User: Which surface does this nanobody cover on its target, a DUF1292 domain-containing protein from Clostridiaceae?

Target: MKTNKLITVVNESGKKVDLELIDIVKMDGNEYVIVGPEDSNEAYAYKTVIKNGETEYLSVGQGEEFKKVLQKYNQH

Starting nanobody: EVQLVESGGGLVQAGGSLRLSCVASGIDIGTYIMAWYRQPPGNERDWVATIFGDLTFYADSVKGRFTVSRDNAKNTLYLQMNSLEPEDTATYYCWDYDNEIWGQGTLVTVSS

Predicted starting complex, target first:
């Protein structure tokens, strides 16, 4: 389940936070990460984007893309 | 047959709390991905919270105020709602991701 790997994301408030990588979801040609704080069972989904050879993690928002990521994660 | 039945809705003043329940039958709620959605009057259903194993996911609008949980012995999903705001007024539904079924909903009205 959890991988003990920390990654830095920009949350929906625009703040950089370090979160534990829980899992990776691939959907519709995109890659998403499921992450969460080390001391909590709360979790979040971010989209992995390669920009100029560097990996960035972007918020997926709270709309349809987020819902589809959770549905795909469940189908695993 | 799988059935989900929500309860616990009602009229509450802003700043108040309610706990919603969703009793499931036909499935073992502890092994499925379960969620709460809400439908404000005249709008589409919006995602509120999801529970998957030990993981919980929350919409930003409810983070820190709502807590999703379950009691496997009672086969019941809960949504604890604190610090309620008028914008939380909606019919609340539980959702089973695997069987893609909804409950009948329970109305929450938050007055100012």

Expert: It covers a helical face running from target Phe66 to Asn74, plus nearby strand and loop residues including Ile22, Ile34, Asn41 to Tyr44, and Gln62. The binder's CDR2 supplies much of the contact. Numbering is sequential along each chain, without an antibody scheme. All structures and effects on binding here are computed rather than measured.

User: Is G53K in the binder a neutral change as far as binding goes?

Expert: No, it is predicted to be beneficial, and this mutant becomes the working design. Neither glycine nor lysine at this CDR2 position touches the target steadily. Neighbouring binder Phe52 gains contact with target Asn74, so replacing a flexible glycine may help indirectly by settling the loop.

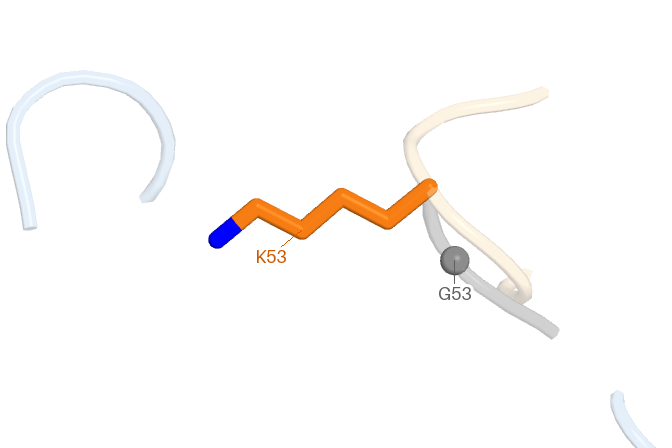
G53K, with the old side chain gray and the new one orange; target residues, otherwise blue, are too distant to be drawn. Here and below, any dashes link polar atoms that lie close in one sampled model; the text follows the consensus of the predictions, so the two can differ.

User: How would you characterise the impact of F52W on the bound state?

Expert: The modelled bound state is destabilised, so Phe52 stays. Both rings lie against target Tyr73 and Asn74, and tryptophan adds a hydrogen bond to Asn74. The contacts don't explain the loss, though the larger ring may fit awkwardly beside the helix.

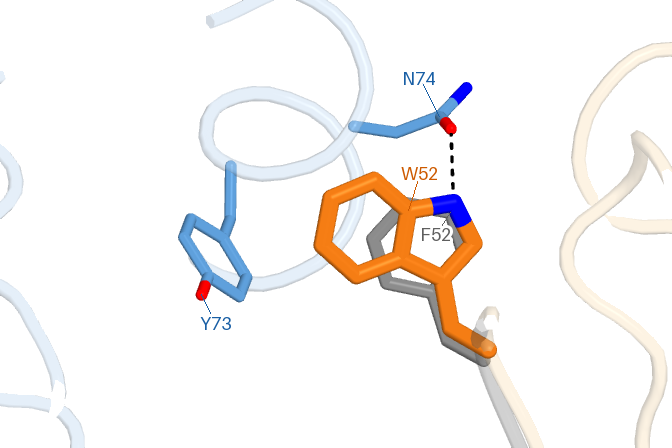
F52W beside target Tyr73 and Asn74.

User: With Y58A, would the binder hold the target more firmly?

Expert: No, it is expected to hold about as firmly as before, and Tyr58 stays. Alanine gives up this CDR2 ring's contact with target Glu42, while binder Asp60 gains one with target Glu12. The ring appears dispensable here.

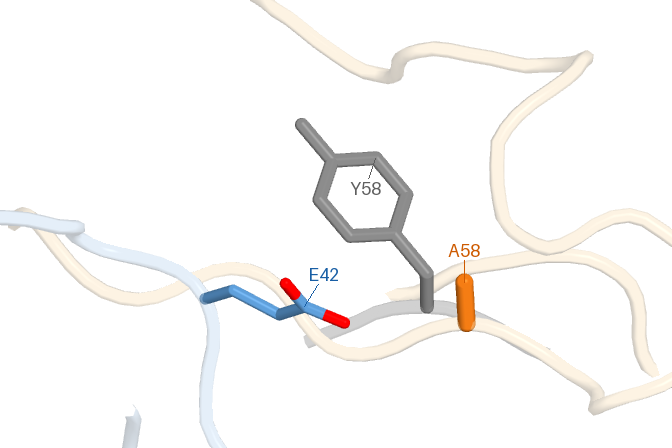
Y58A beside target Glu42.

User: Does I33P leave binding unchanged?

Expert: No, predicted binding goes down, and the substitution is dropped. Ile33 in CDR1 touches target Leu70 and Asn74, whereas proline reaches only Asn74. Losing the hydrophobic contact probably matters, and proline may also strain the backbone.

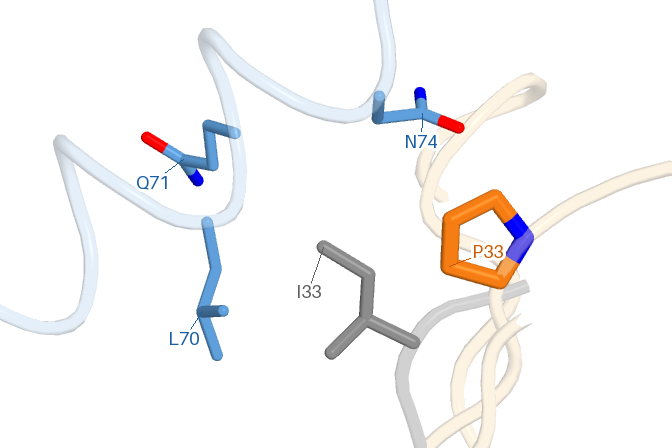
I33P with target Leu70, Gln71 and Asn74.

User: Up, down or flat: how does I33V affect binding?

Expert: Down, in the prediction, so Ile33 stays. Valine, one carbon smaller, also keeps target Asn74 and loses Leu70. Since it lacks proline's backbone restriction, the shared problem seems to be insufficient reach.

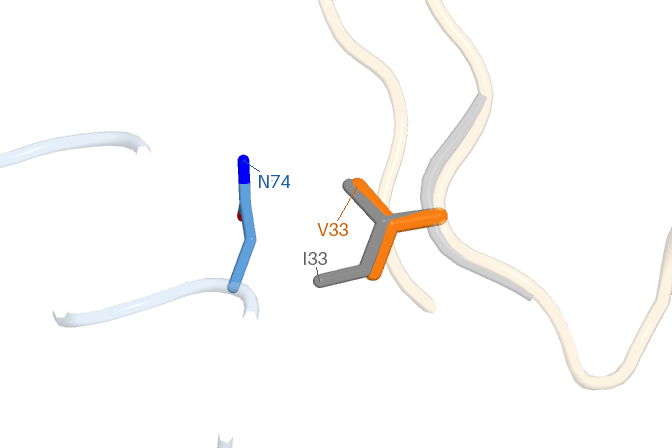
I33V beside target Asn74, with the old binder laid onto the new pose.

User: Is the combination of T31S and F57W neutral for binding?

Expert: No, it is computed to be detrimental, and neither is kept. In CDR1, serine loses Thr31's glancing contact with target Asn74. In CDR2, tryptophan meets target Ala43, Tyr44, Phe66 and Leu70, just as Phe57 does. That largely hydrophobic patch may have little room for a bigger ring, but the two effects cannot be separated.

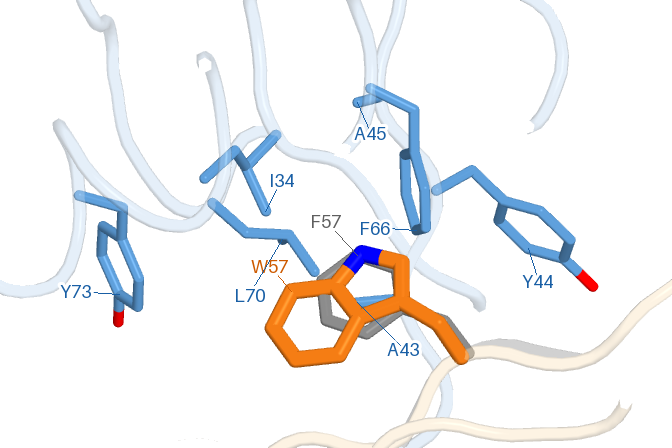
F57W among target Ile34, Ala43, Tyr44, Ala45, Phe66, Leu70 and Tyr73.

User: What does Y32N do to the bound state?

Expert: It is predicted to stabilise it, and Asn32 joins the working design. Neither residue at this CDR1 position has a lasting target contact. Elsewhere, binder Lys53 settles against target Tyr73 and binder Tyr97 hydrogen-bonds to the backbone of target Gln62, although binder Glu100 approaches the similarly charged target Glu64. The benefit is presumably indirect.

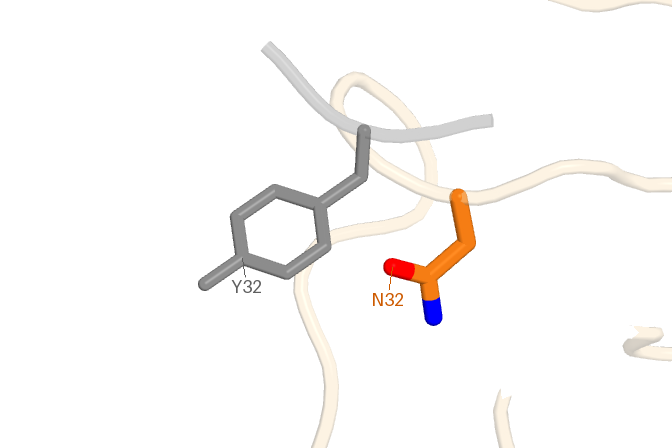
Y32N, with no target residue near enough to be drawn.

User: Would K53L give a firmer hold?

Expert: No, the modelled hold is about the same, so Lys53 stays. Lysine rests against target Tyr73 and hydrogen-bonds to its backbone, while leucine only grazes Tyr73 and Asn74. Those lysine contacts therefore seem inessential.

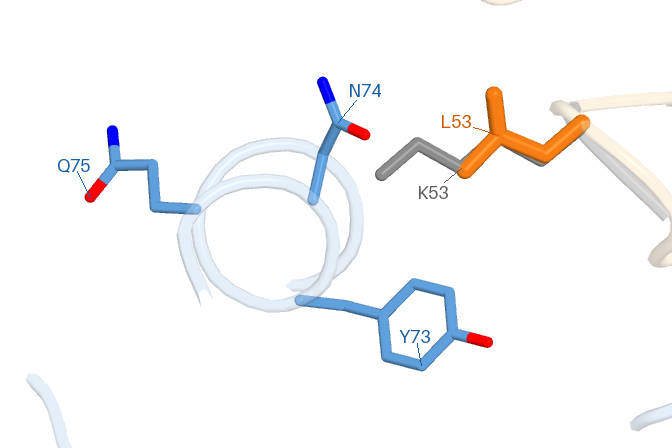
K53L with target Tyr73, Asn74 and Gln75.

User: Is binding unchanged by K53D?

Expert: No, predicted binding falls sharply, and the mutant is discarded. Aspartate loses lysine's contacts with target Tyr73, and the pose shifts: binder Ile33 and Phe52 leave target Leu70, while binder Thr50 moves from target Phe66 to Leu70. Since leucine is tolerated, the likelier culprit is the added negative charge, which is generally unwelcome near a helix's C-terminal end.

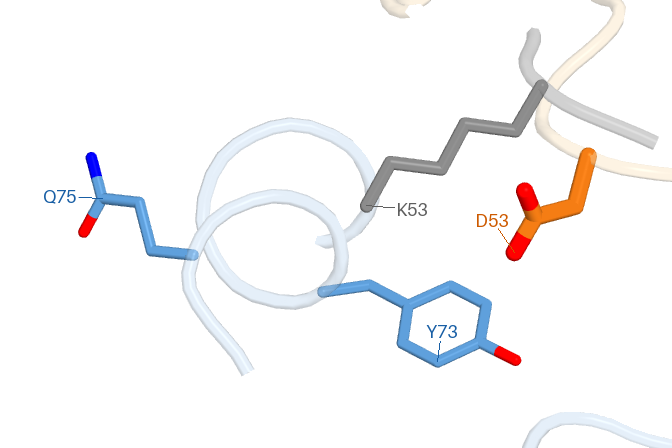
K53D with target Tyr73 and Gln75.

User: Is binding up, down or flat with F52Y?

Expert: Flat, as modelled, so Phe52 stays. In the current working design it touches target Leu70. Tyrosine keeps that contact and adds Tyr73, while binder Asp54 and Lys63 reach target Gln75 and Glu42, respectively. Extra contacts need not bring a benefit.

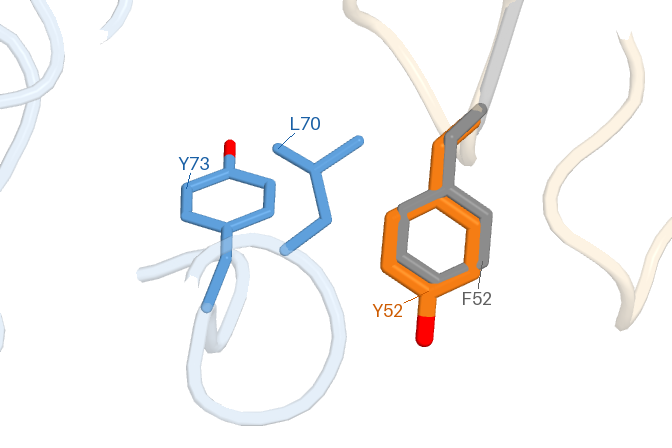
F52Y beside target Leu70 and Tyr73.

User: Are F57L and Y58I together a neutral change?

Expert: No, they are predicted to be severely detrimental, and both are dropped. Binder Phe57 normally nestles among target Ala43, Tyr44, Phe66 and Leu70, with binder Tyr58 against target Glu42. The mutant cannot be placed reliably, so its contacts are unknown. Tolerance of Y58A casts suspicion on losing the Phe57 ring, but branched isoleucine could cause trouble of its own.

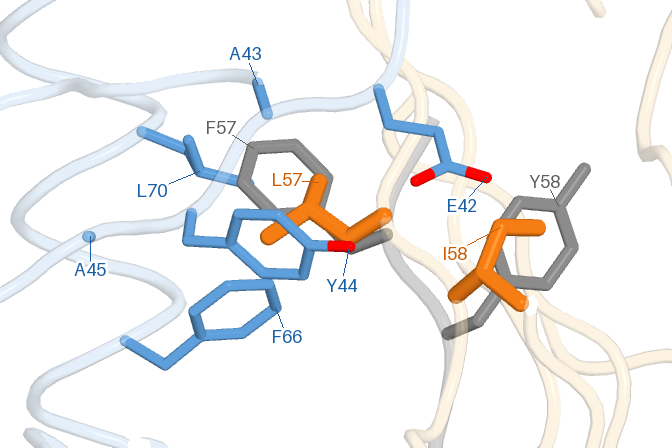
F57L and Y58I with target Glu42, Ala43, Tyr44, Ala45, Phe66 and Leu70.

User: How does F52V affect the bound state?

Expert: The computed bound state is stabilised, and Val52 enters the working design. It trades phenylalanine's contact with target Leu70 for Tyr73 and Asn74. Binder Ile33 gains target Gln71 and Asn74, and the backbone of binder Thr31 bonds to Asn74, though some contacts with target Phe66 and Gln62 disappear. A smaller side chain may let CDR1 approach the helix, which would fit tryptophan's poorer showing.

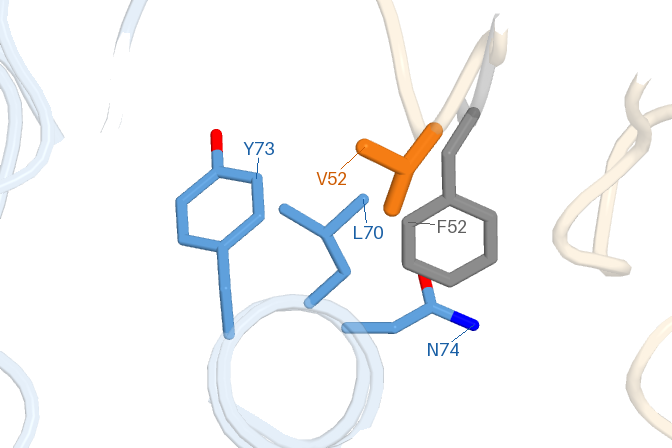
F52V with target Leu70, Tyr73 and Asn74.

User: Would the binder grip more firmly with A59F?

Expert: No, about as firmly as before, by prediction, so Ala59 stays. This CDR2 alanine only brushes target Gln62. Phenylalanine makes fuller contact, but a polar loop residue probably offers a hydrophobic ring little reward.

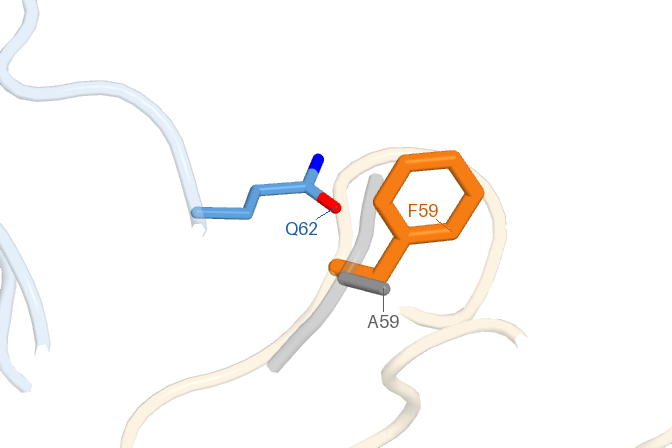
A59F beside target Gln62.

User: Does Y97I leave binding as it is?

Expert: Yes, predicted binding is essentially unchanged, and Tyr97 stays. This CDR3 tyrosine lies against target Lys67; isoleucine does too, and adds Gln71. An aromatic ring seems unnecessary here.

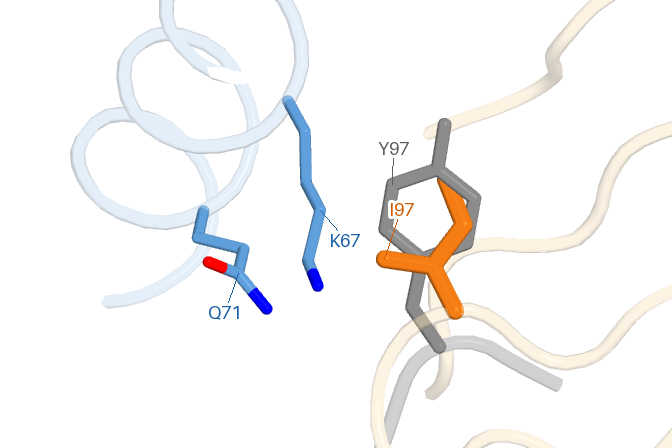
Y97I beside target Lys67 and Gln71.

User: Up, down or flat for I33L with Y97E?

Expert: Up, in the prediction, and both join the working design. Binder Leu33 keeps target Leu70 and Asn74 but releases Gln71. Binder Glu97 leaves target Lys67 to lie against Gln71 and hydrogen-bond with it, a natural pairing of carboxylate and amide. Binder Tyr58 and Asp60 gain hydrogen bonds to target Gln62, while binder Thr31 loses its bond to target Asn74. Neither substitution can take the credit alone.

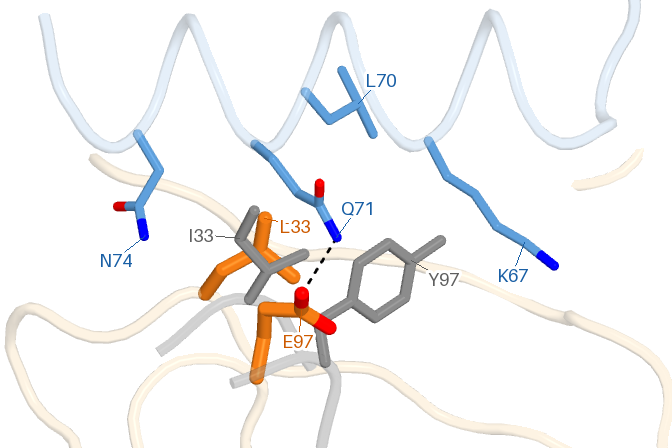
I33L and Y97E with target Lys67, Leu70, Gln71 and Asn74.

User: Is A59H neutral for binding?

Expert: Yes, it is modelled as neutral, so Ala59 stays. Histidine, like alanine, merely skims target Gln62. Together with A59F, this suggests that the side chain here matters little.

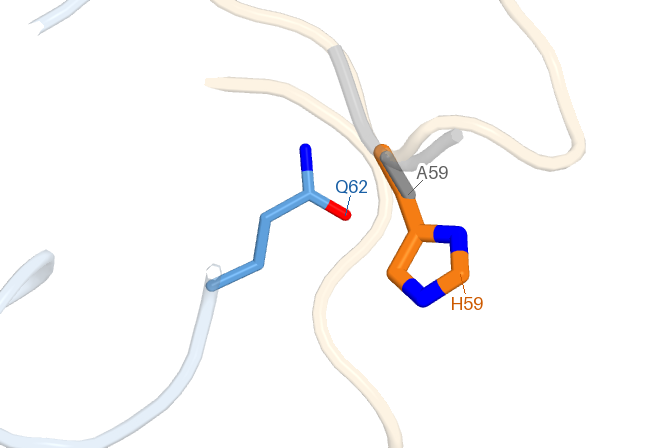
A59H beside target Gln62.

User: How would you describe the effect of L55Y on the bound state?

Expert: Its predicted stability is about the same, and Leu55 stays. This CDR2 leucine touches target Ile22, Ala43 and Tyr73. Tyrosine keeps the first two and exchanges Tyr73 for Lys2 and Asn41, while binder Lys63 loses contact with target Tyr44. The gains and losses plausibly cancel.

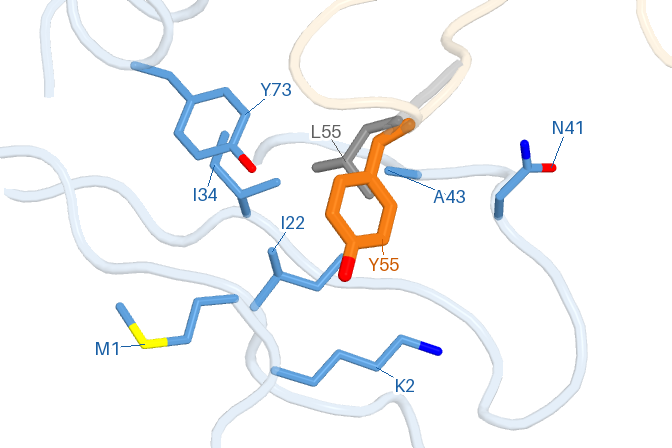
L55Y among target residues including Lys2, Ile22, Asn41, Ala43 and Tyr73.

User: Which design comes out best overall?

Expert: The working design carrying Y32N, I33L, F52V, G53K and Y97E. It is predicted to bind far better than the start, with a confidently modelled interface.

Its sequence: EVQLVESGGGLVQAGGSLRLSCVASGIDIGTNLMAWYRQPPGNERDWVATIVKDLTFYADSVKGRFTVSRDNAKNTLYLQMNSLEPEDTATYYCWDEDNEIWGQGTLVTVSS

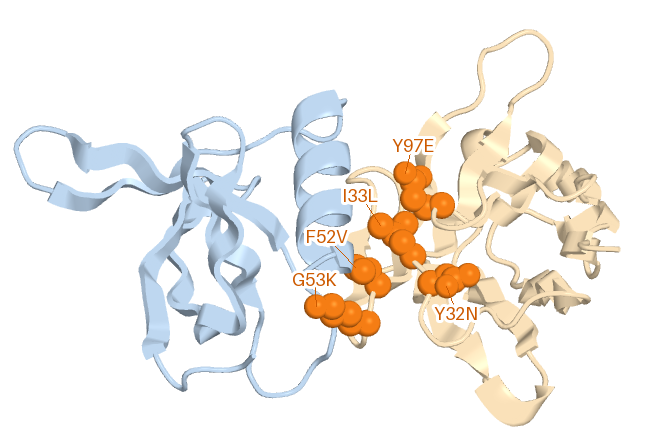
The whole final complex, with the target pale blue, the binder pale orange and side chains that differ from the start as orange spheres.

User: What does this target want from a binder?

Expert: The predictions favour a hydrophobic centre edged with hydrogen bonds. Binder Phe57 sits among target Ile34, Ala43, Tyr44, Phe66 and Leu70, flanked by binder Trp47, Thr50 and Leu55. The backbone of binder Asp54 bonds to target Asn41, and that of binder Thr56 to Asn41 and Ala43. Binder Asp60 and Asp98 bond to target Gln62 and Asn74, respectively, though no substitution tests these polar residues.

On the binder, the predictions favour keeping phenylalanine at 57, with compact valine at 52, asparagine over tyrosine at 32, and lysine or leucine at 53. Position 33 appears to need an aliphatic side chain long enough to reach target Leu70, and does best as leucine paired with glutamate at 97. Positions 55, 58 and 59 tolerate the single substitutions tried without gaining from them.

They argue against proline or valine at 33, tryptophan at 52 and the T31S and F57W pair, and most strongly against aspartate at 53 and the F57L and Y58I pair.